# Fitting a nanobody to NifZ, side chain by side chain

A histidine lies on a beta strand of NifZ, a protein from Azotobacter chroococcum, offering a binder both a flat ring to lean on and nitrogens for hydrogen bonding. Here we compare variants of a 123-residue nanobody modelled against the surface around it. Every structure and outcome comes from computation, and none has been checked by experiment.

The target sequence: MLPQFEYGDEVRLIRNVRNDGTYPGMDTGALLIRRGAVGCVYDVGTYLQDQLIYRVHFLNEGRTVGCREEELILASAPWIPNLFEFRDNVIATRSLAVRGQVLVTRGQLGSIMKVLRDESELGIQYHVHFGDGLVLQVPEQSLVMAETEAAMEVLDEL

The starting nanobody: QLQLQESGPGLVKPSETLSLTCTVSGGSDSESRYDPGWIRQPPGKGLEWIGHIFYSGKTLYNPSLENRVTISVDTSKNQFSLKLSSVTAADTAVYYCARFDDLPAQGISSIVRGQGTLVTVSS

A model of the two together, with the target as the first chain:
């Protein structure tokens, strides 16, 4: 597989980077680099039977990270910041219906399964799991992060 | 305590060579590897990586600057330097010397930088 990015390219992270326990002075799981951060590729190597790893300087964050190809896009590529990522807990801000049948009520808890960026007219969409095997495609505007002030406002209005 | 201090002229004329030195003091670096290097920030713009020297001695420069940049190390003085030739007003920036800590294969490491020194390119 030929590398998609090369030395000197500016790239953008599309996923958060968290401490796996190896970065000193911070708790395991602490956010180290937020998605959307731009860095510069200074090395590309093959690891673990042809897995490409890009070494990237994130100067504003003061960190260097070994990134997988799927975690990066060119910094010049179109990017719409998504509010939520895989495994985030969210609540619905309105009832969600399919063919007139309400399947999810306002305030119901779900978890993000996938971020959908190709929905240009509707903006960012998500596959959200609401329990009992129910997965719906939900626009970003119909969700808020659980355990936030915005979520408490939704729950207080029930 | 590891410290990085930039030194050199704050004013450079167009077409001349910008020359800076970084002096490394404090700390114990015998247990870790790092790549000495340079970063800059033009006024009102983001940080730009200039380049660094790998622990092995190999140099690596930002492609946008590579034909004008030289980074060298003087281990006997705990110093490393930057030379940027043929400067223009676009090279006016705050220049930081930096330590790029060694990166394990699929890991995260630190970039530690100095306080920075403004270099103005002007007639």
């Amino acid at each position: 597989m030929l590398p998609q990015f090369e030395y000197g390219d500016e790239v953008r992270l599309i996923r958060n980077v968290r401490n796996d326990g190896t970065y000193p002075g911070m708790d395991t799981g602490a956010l180290l680099i937020r998605r959307g951060a731009v860095g510069c590729v200074y090395d590309v190597g093959t690891y673990l039977q042809d897995q490409l790893i890009y070494r990237v300087h994130f100067l504003n964050e003061g960190r260097t990270v070994g990134c997988r190809e799927e975690e990066l896009i060119l910094a010049s590529a179109p990017w719409i910041p998504n509010l939520f990522e895989f495994r985030d807990n969210v609540i619905a801000t309105r009832s969600l219906a399919v063919r007139g049948q309400v399947l999810v009520t306002r305030g119901q808890l779900g978890s993000i399964m996938k971020v959908l960026r190709d929905e240009s007219e509707l903006g960012i969409q998500y596959h959200v799991h609401f329990g009992d095997g129910l997965v719906l495609q939900v626009p970003e505007q119909s969700l808020v992060m659980a355990e936030t002030e915005a979520a408490m406002e939704v729950l207080d209005e029930l | 305590q590891l410290q990085l201090q930039e030194s050199g002229p704050g004013l450079v004329k167009p077409s001349e060579t910008l020359s800076l030195t970084c002096t490394v003091s404090g700390g114990s670096d015998s247990e870790s590897r790092y790549d000495p290097g340079w970063i800059r920030q033009p006024p009102g713009k983001g940080l730009e990586w200039i380049g660094h020297i790998f622990y092995s001695g190999k140099t690596l420069y930002n492609p946008s600057l590579e034909n004008r940049v030289t980074i060298s190390v003087d281990t006997s003085k705990n110093q490393f330097s930057l030379k940027l030739s043929s400067v223009t007003a676009a090279d006016t920036a705050v220049y930081y010397c930096a330590r790029f800590d060694d990166l394990p294969a699929q890991g995260i490491s630190s970039i530690v930088r100095g306080q920075g020194t403004l270099v103005t390119v002007s007639s």

Numbering runs sequentially along each chain, without an antibody scheme, and residues belong to the binder unless marked as the target's.

That histidine is target H57. In the starting model it meets framework W49, H52 from the binding loop CDR2, and F100 and I111 from CDR3. CDR3 also pairs its backbone with the target strand running from G62 to G66. Each mutant is compared with the reference, the best design so far, beginning with this one.

## 1. L60Y and Q106R

Q: Is L60Y with Q106R beneficial, detrimental or neutral?

A: Neutral, by prediction, so the reference stays. Residue 60 keeps target Y42 and trades target Y7 for D43. R106 leaves target I53 and forms a salt bridge with target E71, but also approaches the target's positive R68, which may offset the attraction.

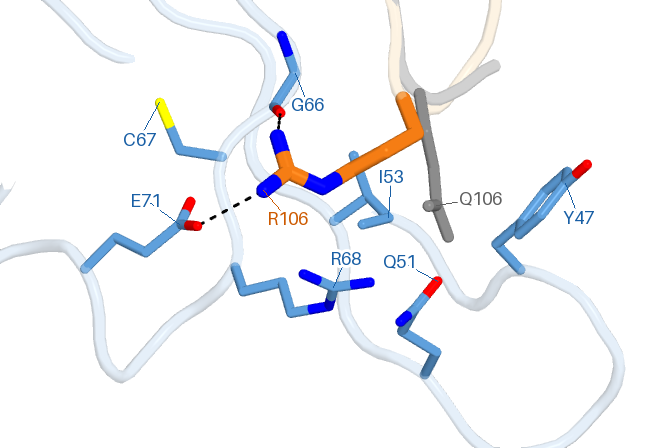
Q106R near target I53, R68 and E71, with the old side chain gray, the new one orange and target residues blue. Only one of the repeated predictions is pictured each time, with dashes for its possible hydrogen bonds; some don't hold up in repeat predictions, and the text doesn't count them.

## 2. L60Y, A105G and I108A

Q: Any binding penalty from L60Y, A105G and I108A?

A: None; the prediction is a bonus, and this becomes the reference. Y60 again meets target Y42 and D43, while G105 loses target Y47. I108 lay against target V17, Y23, L32, R63 and V65, of which alanine keeps only Y23. These contacts do not explain the gain, though smaller side chains might let CDR3 settle more easily.

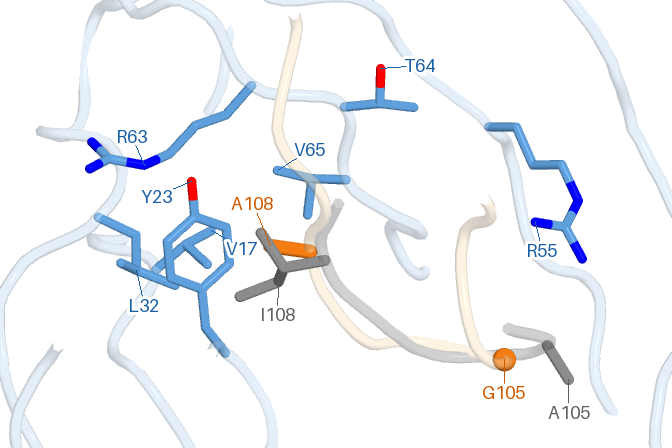
I108A and A105G, with target V17, Y23, L32 and R55.

## 3. H52F, Y61V and F100S

Q: Do H52F, Y61V and F100S make the binder stickier?

A: No, it is predicted to be far less sticky. F52 still touches target Y42 and H57 but cannot make histidine's hydrogen bond to the latter. S100 only grazes target H57, and W49 loses both target rings. V61 preserves the backbone hydrogen bond to target Y7, so the damage plausibly centres on the target histidine.

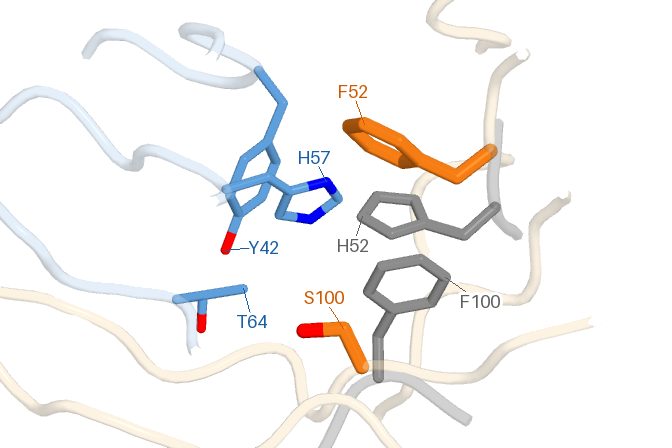
H52F and F100S beside target Y42, H57 and T64.

## 4. Y60N, L103F and S109T

Q: The mutant with Y60N, L103F and S109T binds about as well as the reference. True or false?

A: False; predicted binding is slightly worse. N60 gives up packing against target Y42 and D43 for contact with target Y7 and a bond to target Y42's backbone. F103 keeps leucine's neighbours but loses its backbone bond to target R55, while T109 stays paired with target T64. Such modest rearrangements fit a small loss.

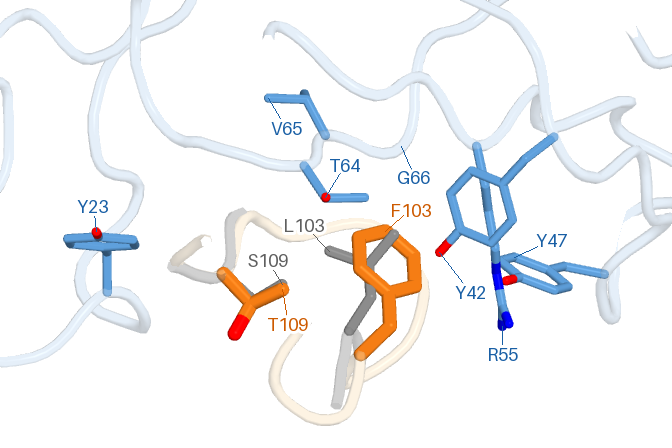
L103F and S109T, with target R55, T64, V65 and G66.

## 5. Q106G and S109G

Q: Rate Q106G with S109G: helps, hurts or neutral?

A: Neutral in the model, and neither is kept. G106 all but lets go of target I53, while G109 retains the backbone pairing with target T64, which needs no side chain. New hydrogen bonds from D101 and D102 may compensate for packing lost at Y60, L103 and A108.

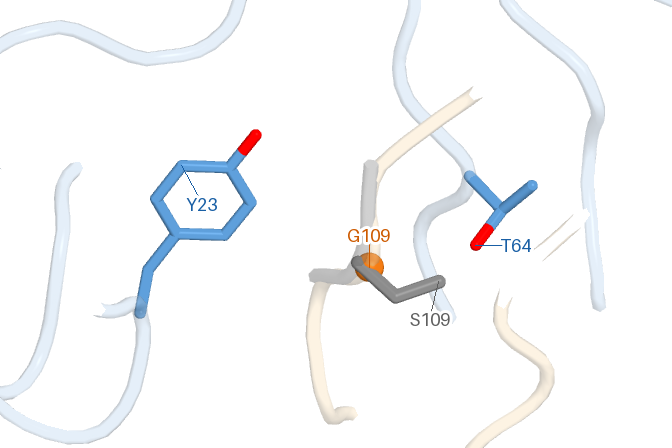
S109G beside target Y23 and T64.

## 6. L103N and S109Q

Q: Which label suits L103N with S109Q: beneficial, detrimental or neutral?

A: Detrimental, with a large predicted loss. Leucine rested against target R55, T64 and V65, whereas polar N103 only brushes the arginine. Q109 keeps its backbone pairing, but G107 loses its own with target G66. A new salt bridge from D102 to target R55 apparently cannot make up for the loosened loop.

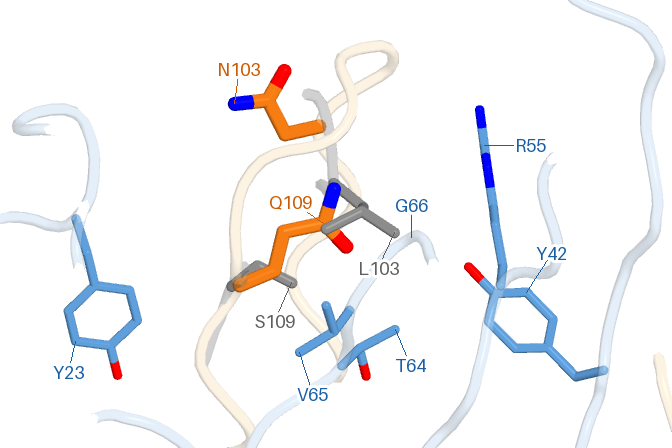
S109Q and L103N, with target R55, T64, V65 and G66.

## 7. D35F, Q106R and S110K

Q: Do D35F, Q106R and S110K carry a binding penalty?

A: No, predicted binding improves, and all three enter the reference. In CDR1, D35 had no steady partner, but F35 lies against target Y42. R106 bridges to target E71, this time retaining target I53, and K110 rests on target Y23, which serine hardly reached. Covering these tyrosines with larger side chains may help, although no change is tested alone.

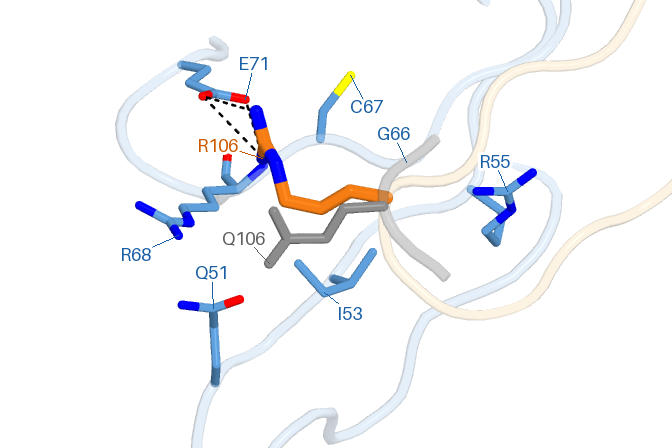
Q106R among target I53, R68 and E71.

## 8. H52V, Y61W and K110Y

Q: Is the binder stickier with H52V, Y61W and K110Y?

A: No, far less sticky by prediction, and its placement is too uncertain to read new contacts. Valine cannot reproduce H52's side-chain hydrogen bond to target H57, which is one possible cause. The bulkier rings at 61 and 110, positions that faced target Y7 and Y23, could also contribute.

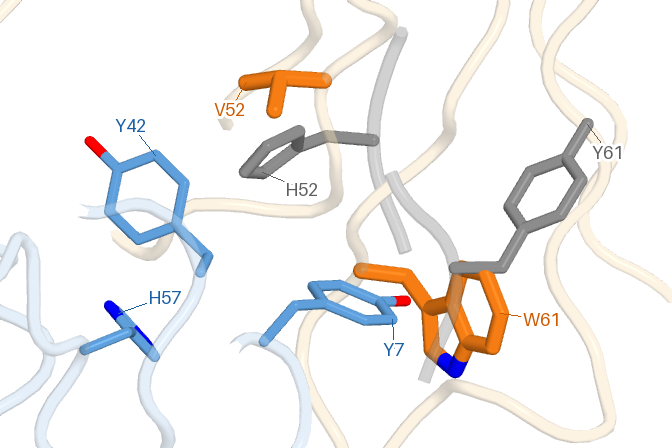
H52V and Y61W, with target Y7, Y42 and H57.

## 9. Y61L, L103Y and K110W

Q: True or false: Y61L, L103Y and K110W leave binding about equal?

A: False; computed binding is far worse, with no reliable docking arrangement. In the reference, Y61 and L103 bond through their backbones to target Y7 and R55, and K110 touches target Y23. Large rings may fit poorly in CDR3, but there are no trustworthy new contacts to confirm that.

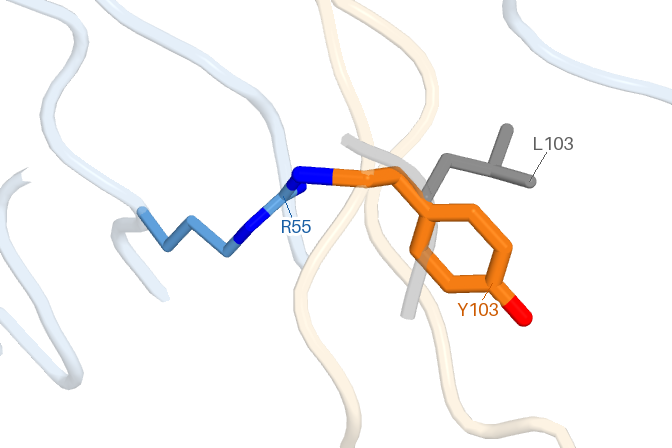
L103Y beside target R55.

## 10. Y60M and R106Q

Q: Does Y60M with R106Q help, hurt or make no difference?

A: It makes little predicted difference, so the reference holds. M60 touches target Y7, as the reference's tyrosine does. Q106 gives up the salt bridge to target E71 but keeps target I53 and hydrogen bonds to target R68. Losing an attraction and a repulsion together may be an even trade.

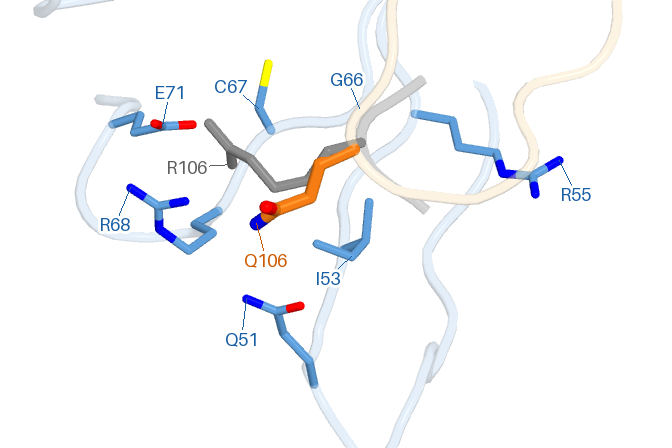
R106Q among target I53, R68 and E71.

## 11. Y60W, D102G and G105E

Q: Choose a label for Y60W, D102G and G105E: beneficial, detrimental or neutral.

A: Strongly detrimental in the prediction, which yields no dependable complex. Previously, Y60 touched target Y7, D102 hydrogen bonded to target Y42, and G105's backbone bonded to target R55. Removing aspartate's side chain while replacing a flexible glycine might reshape CDR3, though the tryptophan could matter too.

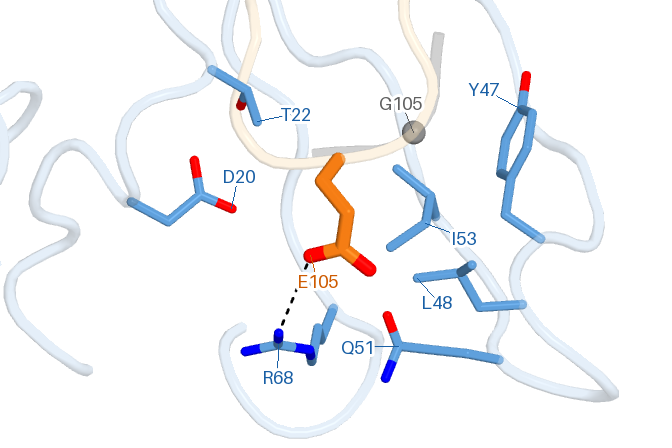
G105E, with target Y47, L48, I53 and R68.

## 12. F100S, L103E and I111L

Q: Any binding penalty from F100S, L103E and I111L?

A: Yes, a large predicted penalty, and the binder cannot be placed with confidence. In the reference, F100 covers target H57, L103 bonds to target R55, and I111 lies along target G62 and R63. Swapping two greasy side chains for a polar and a charged one may undermine this stretch of CDR3.

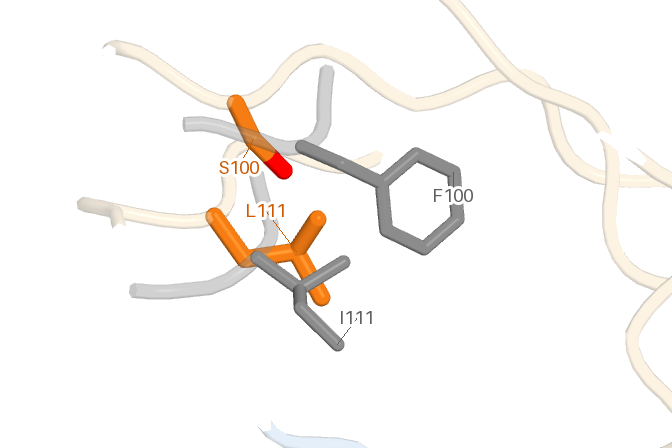
I111L and F100S, with the old binder laid onto the new pose and no target residue close enough to draw.

## 13. P36W and P104K

Q: Do P36W and P104K make the binder stickier?

A: Yes, it is predicted to be stickier, and both join the reference. K104 lies against target Y47, which proline only skimmed; lysine's long carbon chain suits an aromatic face. R106 also gains a bond to the backbone of target G66. Position 36 has no steady target contact before or after, so any contribution is probably indirect.

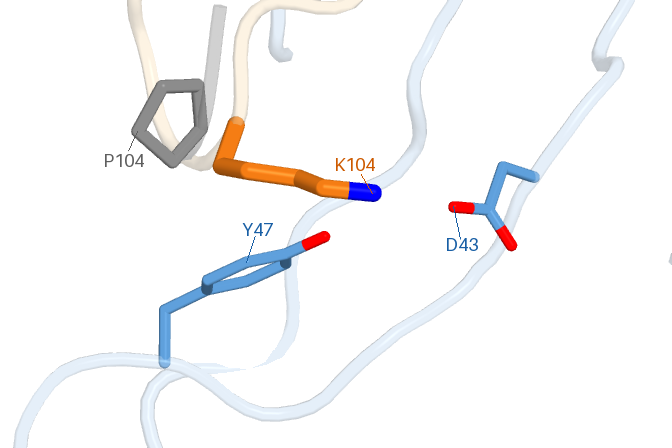
P104K beside target D43 and Y47.

## 14. F35W and S109F

Q: The mutant with F35W and S109F binds about as well as the reference. True or false?

A: False; modelled binding is worse. Despite its size, W35 scarcely reaches target Y42, where phenylalanine sat well. F109 keeps the backbone pairing with target T64 but adds no packing, and G105 and G107 lose their bonds to target R55. Y60's new contacts with target Y42 and D43 seem insufficient compensation.

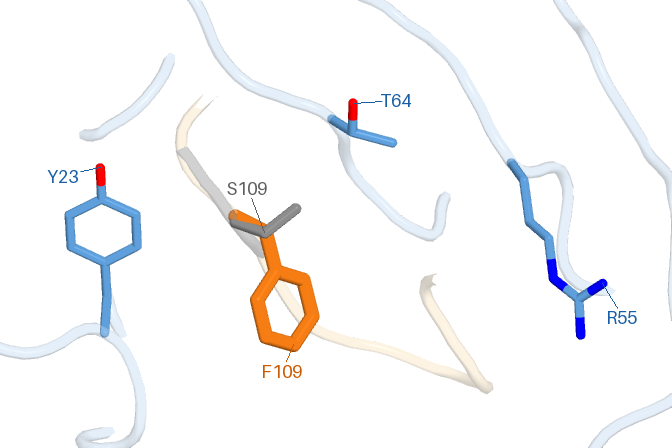
S109F, with target Y23, R55 and T64.

## 15. H52M, L103D and K110I

Q: Rate H52M, L103D and K110I: helps, hurts or neutral?

A: The set hurts predicted binding badly and leaves the docking uncertain. Methionine lacks the ring with which H52 met target Y42 and H57, and aspartate puts a charge where leucine sat beside target R55. K110 was hardly touching the target, making the first two changes likelier suspects.

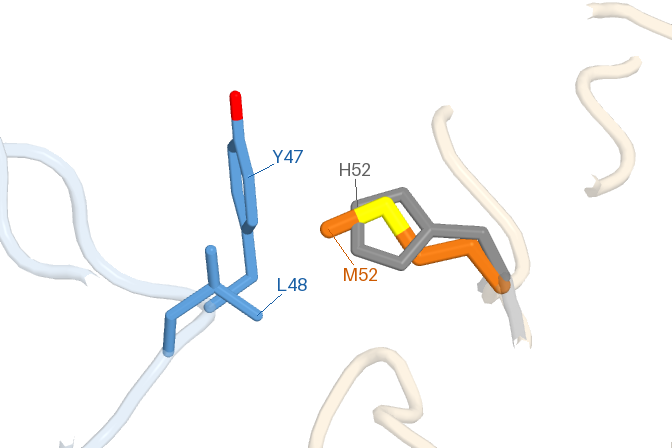
H52M with target Y47 and L48, the old binder laid onto the new pose.

## 16. Y60K, S109M and K110V

Q: Are Y60K, S109M and K110V together beneficial, detrimental or neutral?

A: Detrimental, by a wide computed margin, and no convincing complex emerges. Y60 had touched target Y7, S109 paired with target T64, and K110 grazed target Y23 and G62. Positions 60 and 109 tolerate some other replacements, so the old contacts do not explain a loss this large.

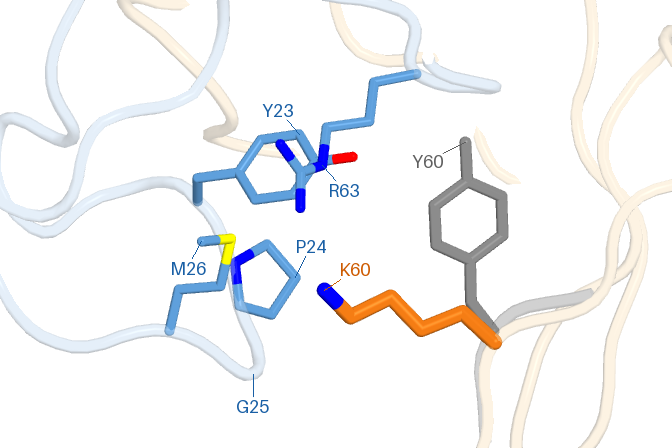
Y60K with target Y23, M26 and R63, the old binder laid onto the new pose.

## 17. F35Y, R106L and I111Q

Q: Is there a binding penalty for F35Y, R106L and I111Q?

A: Yes, the model predicts one. Y35 still meets target Y42. L106 retains target I53 and R68 but loses the links to target E71 and G66. Q111 keeps isoleucine's contacts and adds hydrogen bonds to target R63 and T64, which may not repay the cost of taking its amide out of water.

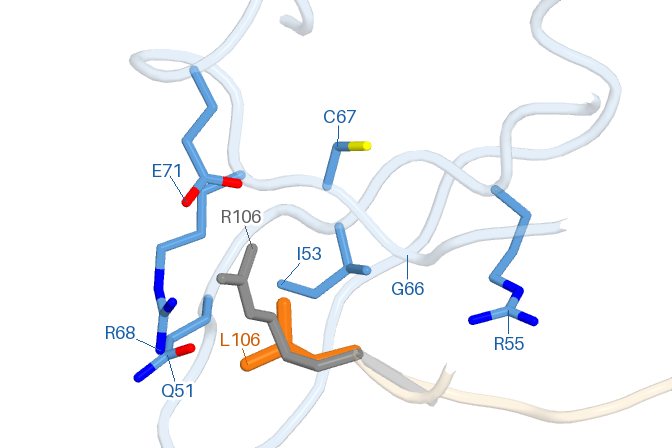
R106L among target I53, G66, R68 and E71.

## What NifZ wants from a binder

Mutant 13 ranks highest, with predicted binding far better than the start. It carries D35F, P36W, L60Y, P104K, A105G, Q106R, I108A and S110K.

Its sequence: QLQLQESGPGLVKPSETLSLTCTVSGGSDSESRYFWGWIRQPPGKGLEWIGHIFYSGKTYYNPSLENRVTISVDTSKNQFSLKLSSVTAADTAVYYCARFDDLKGRGASKIVRGQGTLVTVSS

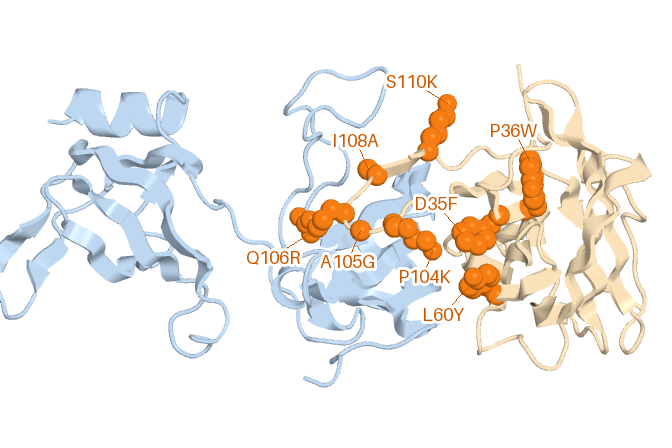
The whole final complex, with the target pale blue, the binder pale orange and side chains that differ from the start as orange spheres.

The predictions favor surrounding target H57 with the rings of W49, H52 and F100, with H52 also supplying a hydrogen bond. Nearby, F35 covers target Y42, nonpolar I39 and L47 meet target L59, and Y60, Y61 and P63 engage target Y7.

In CDR3, they favor backbone pairing from G107, S109 and I111 to the target's G66, T64 and G62. The preferred loop has leucine at 103, lysine at 104 against target Y47, small residues at 105, 108 and 109, and isoleucine at 111. Position 106 accepts arginine or glutamine, each finding a polar partner.

Because changes come in groups, individual blame remains uncertain. Still, every mutant replacing H52, Y61 or F100, or putting asparagine, aspartate, glutamate or tyrosine at 103, has far worse predicted binding. The predictions favor leaving those positions alone and adding contact around them.